Substitutions in a minibinder against a histidine triad domain protein

The target is a histidine triad domain protein from Eubacteriales.

Target sequence: MDDCIFCQITAGKFGTEMMYEDDCLAVFKDLHPQARIHWLIVPKKHYKDIVALSHDTEGQQIFAHLLNVLPKIAALAGIDTTGFRLVNNCGSDAGQTVGHVHFHLLGGEVLPF

Starting binder: GYSRKNYFKIYHFFYNKYLREKGLSELEVSDEEAEESDELYEKFKKGMEEYAKTHPEEVSFFLGQ

A model of the two together, with the target as the first chain:
């Protein structure tokens, strides 16, 4: 989607360094990390939020793929054994700031609440 | 972070969203023009900042919290 900043990032338009990438997903660092490891796991296909993702068959397949590769992504981040938090924020009350579904991968230290 | 050139692409993206919202024509500035002119670079950065005033959530990834 031409209007979406995450669509542009995942398409490589800004030269973002990818920590992991495949046909479905792009993974890159949050610019304002809240933990020693703070990566964003972002589907390349545009869905505004996880509810939109859940209502589409391809979106469900993308989420299943995320589950399948999540241990590999955590291992690349070095937090597969020490532990991590996976967060999706849906909607403004949850603090979703970008209208393209994404997941926060947090770890590398003891996480608050 | 992003290189100066890649930051300019981000500013360009958001400033053109701002211009569309105002009913103005989008601008096309090459990466080379922006590399050679701090004035153009700062113009587009300020353009993104103007867009952010009414769309902070869209820009917050780049501006911080």
């Amino acid at each position: 989607m031409d209007d979406c900043i995450f669509c542009q990032i995942t398409a490589g338009k800004f030269g973002t360094e990818m920590m992991y990438e495949d046909d479905c997903l792009a993974v890159f660092k949050d610019l304002h990390p809240q933990a020693r490891i703070h990566w964003l796991i972002v589907p390349k296909k545009h869905y505004k939020d996880i509810v939109a993702l859940s209502h589409d068959t391809e979106g469900q397949q993308i989420f299943a793929h995320l589950l399948n590769v999540l241990p590999k992504i955590a291992a690349l981040a070095g937090i597969d054994t020490t532990g991590f938090r996976l967060v999706n924020n849906c909607g403004s009350d949850a603090g979703q700031t970008v209208g393209h579904v994404h997941f926060h991968l947090l770890g590398g230290e003891v996480l608050p609440f | 972070g992003y290189s100066r050139k890649n930051y300019f692409k981000i500013y360009h993206f958001f400033y053109n969203k701002y211009l569309r919202e105002k009913g103005l024509s989008e601008l096309e500035v090459s990466d080379e023009e922006a590399e050679e002119s701090d004035e153009l670079y700062e113009k587009f950065k300020k353009g993104m900042e103007e867009y952010a005033k009414t769309h902070p959530e869209e820009v917050s990834f780049f501006l911080g919290q």

All structures and binding effects described here are predicted by computation, and none has been measured.

What does Lys9→Pro/Phe61→Tyr do to the starting binder, our current lead? Lys9, in the first helix, touches target Phe14, while Phe61, in the fourth, nestles among target Phe6, Ile9, Phe28, Asp30, Leu31 and Leu40.

Result: Predicted affinity falls, and the mutant cannot be placed reliably. Proline lacks the backbone NH that a helix needs, making it the likelier cause.

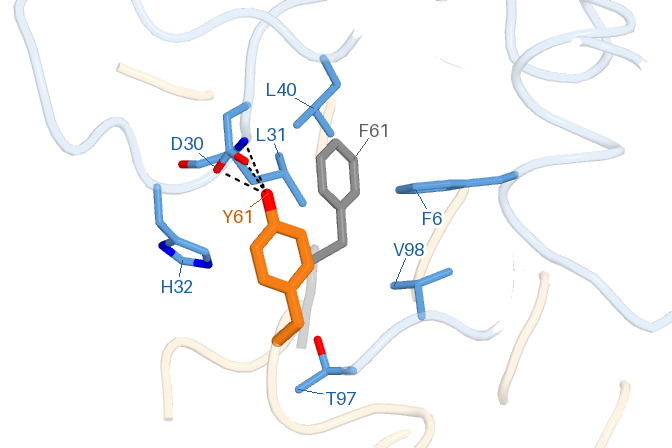
Phe61→Tyr near target Phe6, Asp30, Leu31 and Leu40, with the old side chain gray, the new one orange and target residues blue. In every panel, a dashed line is a polar contact in that particular model; the description keeps to bonds found in a majority of the models.

What about Phe14→Val/Lys17→Asp in the first helix? The binder's Phe14 rests against target Ile5, and Lys17 hydrogen-bonds to the backbone of target Asp3.

Result: This mutant is predicted to bind far more weakly, with no dependable arrangement. Valine may not reach Ile5, and aspartate could repel Asp3.

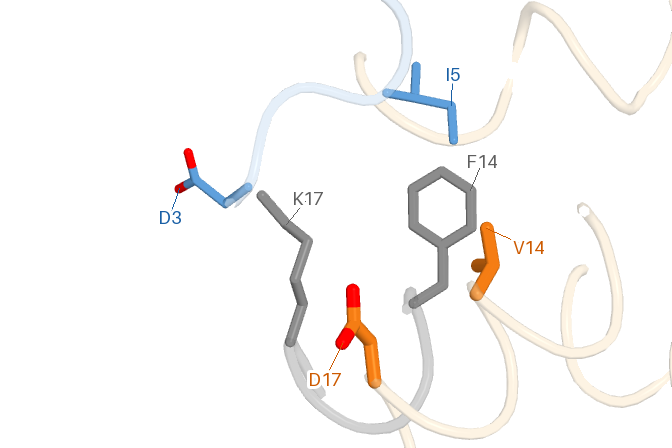
Phe14→Val/Lys17→Asp beside target Asp3 and Ile5.

How does Glu57→Ser fare? This fourth-helix glutamate lies against target Thr97.

Result: Predicted affinity is essentially unchanged, so the lead stays. Serine also touches Thr97, suggesting that this contact needs neither length nor charge.

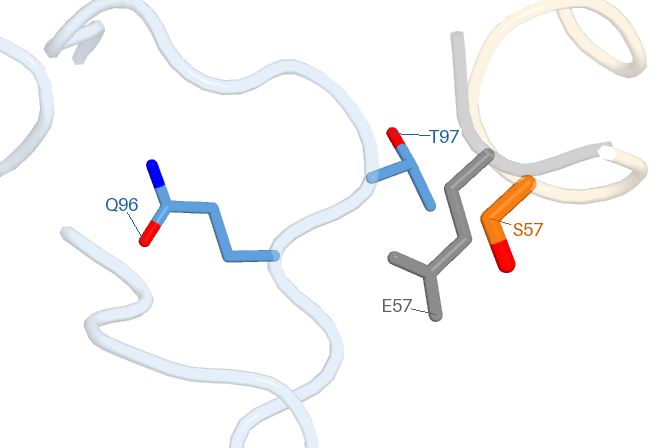
Glu57→Ser near target Gln96 and Thr97.

What follows from Phe13→Met/Lys17→His? Phe13, in the first helix, meets target Asp3, Ile5, Gln8 and Phe14, and Lys17 reaches the Asp3 backbone.

Result: Predicted affinity falls sharply, leaving the binding position uncertain. Methionine lacks the flat ring, and histidine is shorter than lysine and mostly neutral; either difference could matter.

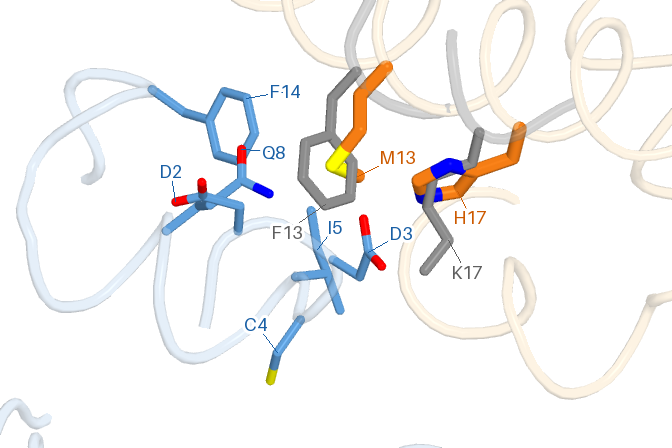
Phe13→Met/Lys17→His with target Asp3, Ile5, Gln8 and Phe14.

Now consider Phe61→Leu/Phe62→Asn: what happens? Phe61 occupies the largely hydrophobic patch around target Phe6 and Phe28, and Phe62 covers target Ile5, Ile9 and Leu31.

Result: The pair is expected to reduce affinity, and no trustworthy complex emerges. A smaller leucine and a polar asparagine probably cover this greasy surface less well.

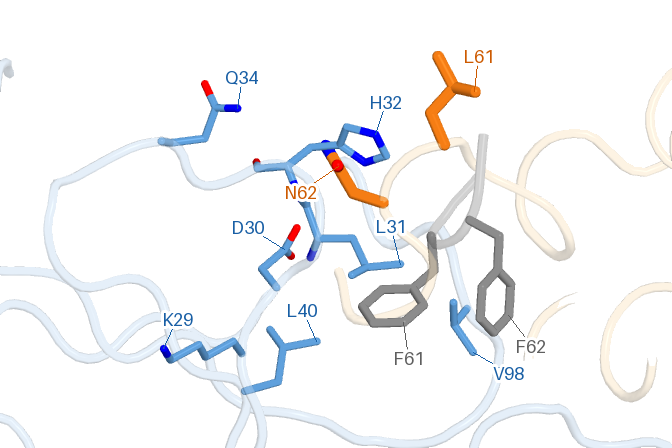
Phe61→Leu/Phe62→Asn, overlaid on the lead's pose, near target Asp30, Leu31 and Leu40.

What does Glu57→Gln do? It swaps the acid touching target Thr97 for an amide of similar size.

Result: Predicted affinity holds about steady, and the lead is retained. Glutamine keeps the Thr97 contact, again implying that the charge is dispensable.

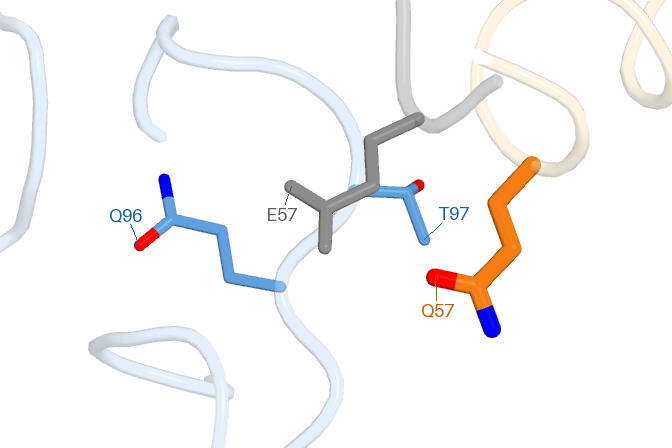
Glu57→Gln beside target Gln96 and Thr97.

How does the first helix respond to Asn6→Gln/Lys9→Pro? Both original residues contact target Phe14, and Asn6 also hydrogen-bonds to its backbone.

Result: The mutant is predicted to bind more weakly, and its placement is unclear. Proline may again disturb the helix, though the longer glutamine might also miss the hydrogen bond.

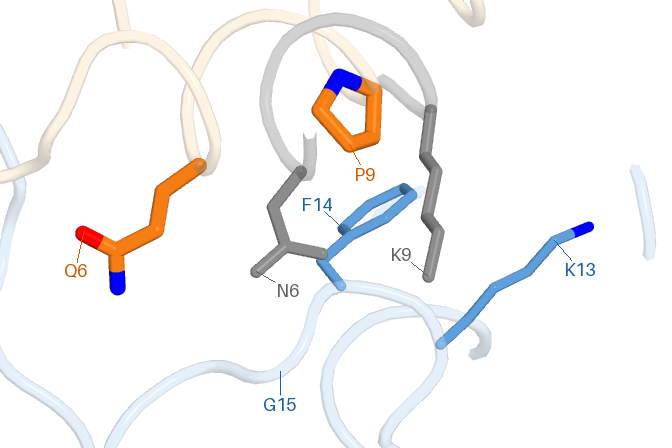
Asn6→Gln/Lys9→Pro near target Lys13, Phe14 and Gly15.

What should we expect of Phe13→Gln/Arg20→Leu? Phe13 sits against target Asp3, Ile5, Gln8 and Phe14, while Arg20, further along the helix, forms a salt bridge with Asp3.

Result: Predicted affinity falls steeply, with no reliable docking. Glutamine gives up the aromatic surface and leucine cannot form a salt bridge, so both may contribute.

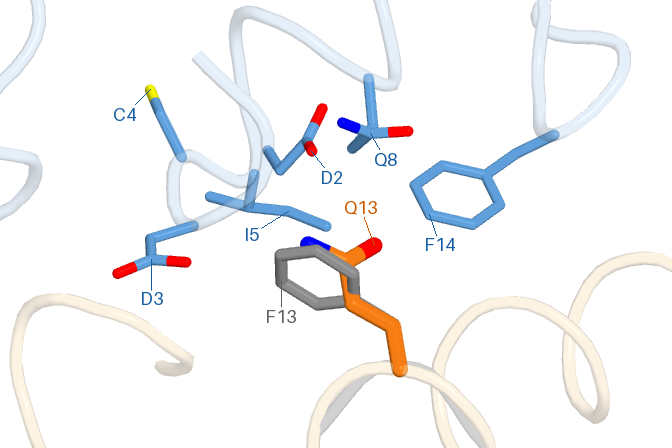
Phe13→Gln, overlaid on the lead's pose, with target Asp3, Ile5, Gln8 and Phe14.

What about Ile10→Val/Phe61→Tyr? Ile10, in the first helix, touches target Phe14, and Phe61 fills the patch that includes target Phe6, Phe28 and Leu31.

Result: Predicted affinity rises greatly, and this mutant becomes the current lead. Val10 still touches Phe14. Tyr61 keeps the old ring's contacts and adds a hydrogen bond to the target's Lys29 backbone, while binder Ser60 gains one to target Thr97. A hydroxyl finding a polar partner beside a hydrophobic patch is a plausible explanation, but neither substitution is tested alone.

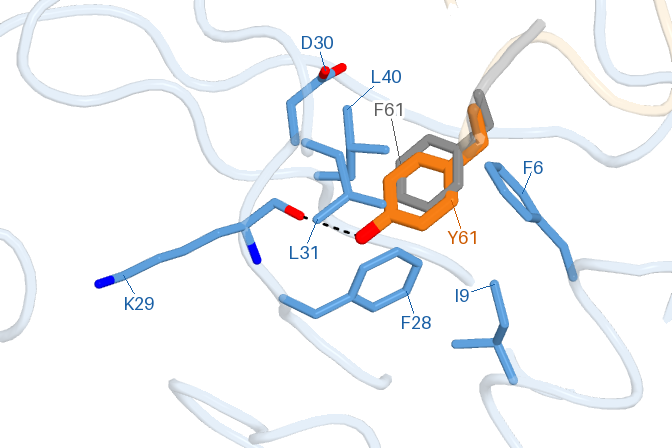
Phe61→Tyr among target Phe6, Ile9, Phe28, Lys29 and Leu31.

What does Val59→Thr do to this lead? Val59 lies in the fourth helix and has no persistent contact with the target.

Result: The substitution is expected to enhance affinity, and it joins Val10 and Tyr61 in the current lead. Thr59 makes no lasting contact either, so contacts do not explain the gain.

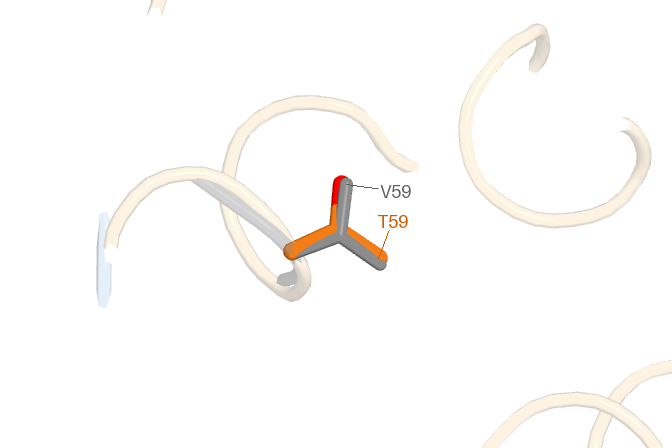
Val59→Thr, with no target residue close enough to be drawn.

How does Lys9→Tyr fare? It puts a ring where lysine lies against target Phe14.

Result: Predicted affinity falls a long way. Tyr9 still touches Phe14, and binder Asn6 and Tyr7 gain contacts with target Thr16 and Leu31, respectively. However, binder Tyr2 loses Phe14 and Thr16, hydrogen bond included, suggesting that the ring rearranges the binder's N-terminal end.

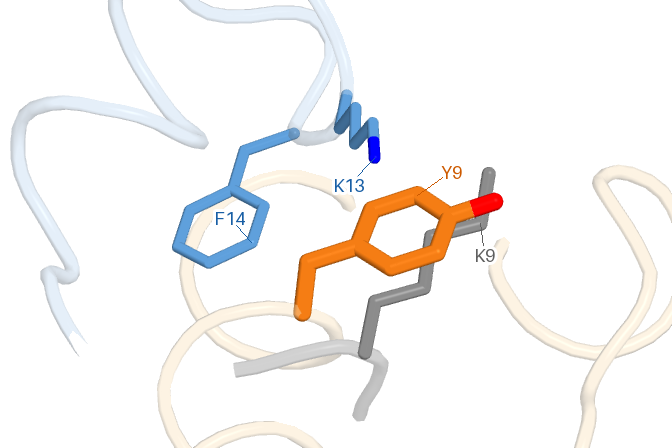
Lys9→Tyr beside target Lys13 and Phe14.

What happens with Phe13→Tyr? This adds a hydroxyl to the ring that meets target Asp3, Ile5, Gln8 and Phe14.

Result: The mutant is predicted to bind much more weakly. Tyr13 hydrogen-bonds to the target's Asp2 backbone and touches target Lys13, but leaves Asp3. Binder Lys17 and Arg20 also lose their bonds to Asp3, and Ser60 its packing against target Thr97. The new hydrogen bond apparently costs more than it brings.

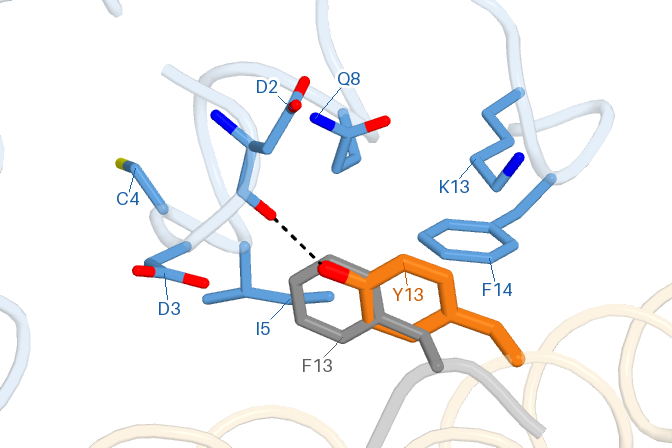
Phe13→Tyr with target Asp2, Asp3, Ile5, Lys13 and Phe14.

And Glu57→His/Gly64→Tyr? Glu57 touches target Thr97, and Gly64, in the final loop, hydrogen-bonds through its backbone to target His32.

Result: The pair is expected to reduce affinity greatly. His57 keeps the Thr97 contact, but Ser60 no longer nestles there, and Tyr64 leans against His32 without the hydrogen bond. The loop may need glycine's flexibility, although histidine could also crowd Ser60.

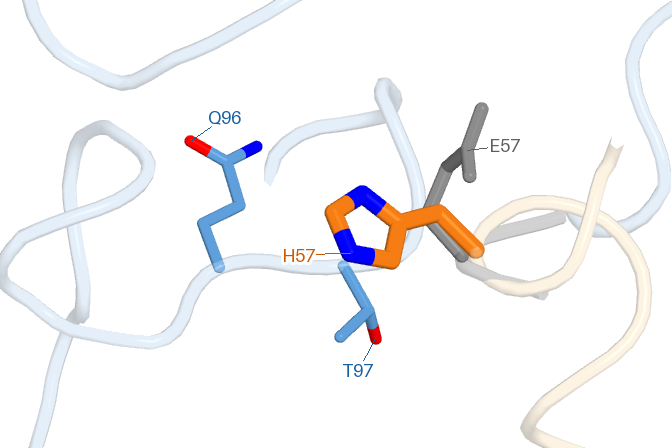
Glu57→His near target Gln96 and Thr97.

What comes of Tyr2→Trp/Phe62→Tyr? Tyr2, in the opening loop, contacts target Phe14, Thr16 and Leu31 and hydrogen-bonds to Thr16. Phe62 covers target Ile5, Ile9 and Leu31, its backbone now bonded to target His32.

Result: Predicted affinity falls heavily. Trp2 shifts to target Ile9, Phe28 and Leu31 and bonds to the Lys29 backbone, while Tyr62 touches only target Ile5 and Phe6. Binder Tyr7 and Tyr61 gain contacts around target Leu31, but Phe13 loses target Phe14, and Lys17 and Arg20 release target Asp3. The larger rings seem to reseat the whole binder.

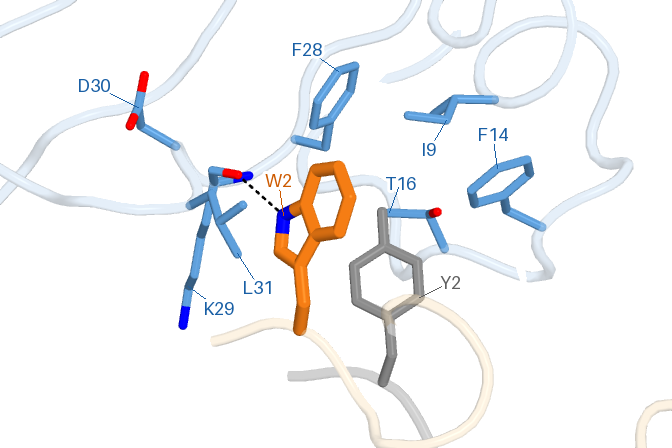
Tyr2→Trp with target Ile9, Phe14, Thr16, Phe28, Lys29 and Leu31.

How about Tyr2→Ile/Lys9→Leu? Both original residues touch target Phe14, and Tyr2 also meets target Leu31 and hydrogen-bonds to target Thr16.

Result: Far weaker binding is predicted, with no convincing placement. Isoleucine's side chain cannot supply that hydrogen bond, which may matter, but leucine's share is unknown.

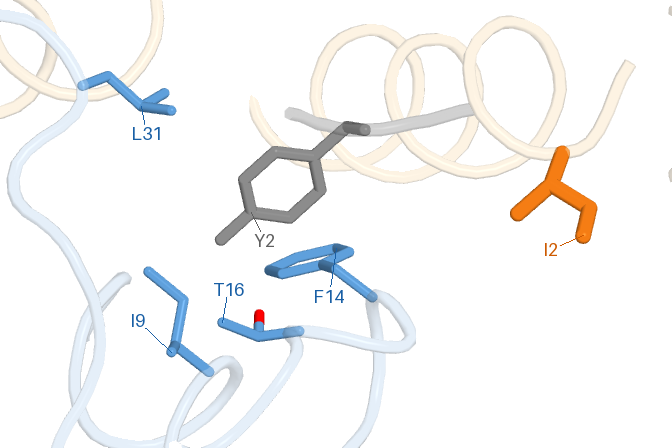
Tyr2→Ile, overlaid on the lead's pose, near target Phe14, Thr16 and Leu31.

What does Ser60→Phe do? This fourth-helix serine sits against target Thr97 and hydrogen-bonds to it.

Result: Predicted affinity falls markedly. Phe60 touches Thr97 without the hydrogen bond, so this spot probably prefers a small, polar side chain.

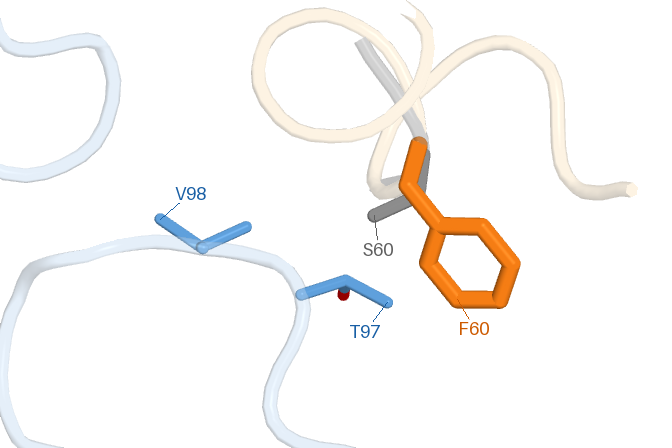
Ser60→Phe beside target Thr97 and Val98.

The best design overall carries Ile10→Val/Val59→Thr/Phe61→Tyr. It has a confidently modelled interface and is predicted to bind far more tightly than the starting binder.

Final binder: GYSRKNYFKVYHFFYNKYLREKGLSELEVSDEEAEESDELYEKFKKGMEEYAKTHPEETSYFLGQ

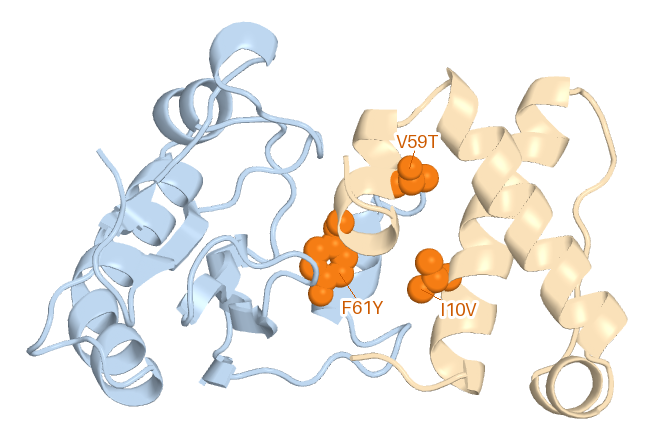
The final complex, with the target pale blue, the binder pale orange and the side chains changed from the start as orange spheres.

What, then, does this target want? The predictions favor aromatic rings at binder positions 61 and 62 over the target's hydrophobic surface of Ile5, Phe6, Ile9, Phe28 and Leu31, with Tyr61 also bonding to the Lys29 backbone. They favor surrounding target Phe14 with binder Tyr2, Asn6, Lys9, Val10 and Phe13, covering target Ile5 with binder Phe14, and offering target Asp3 the long, positive Lys17 and Arg20. Small Ser60 suits target Thr97, and Gly64 suits target His32. Position 57 accepts glutamate, glutamine or serine, and threonine is preferred at 59 for reasons the contacts leave open.

The predictions disfavor tyrosine at binder position 9 or 13 and phenylalanine at 60. Less certainly, because these changes come in pairs, they argue against proline in the first helix, replacing Tyr2, Phe62 or Gly64, and removing the positive charges near target Asp3. A new contact appears worthwhile only when the existing ones survive.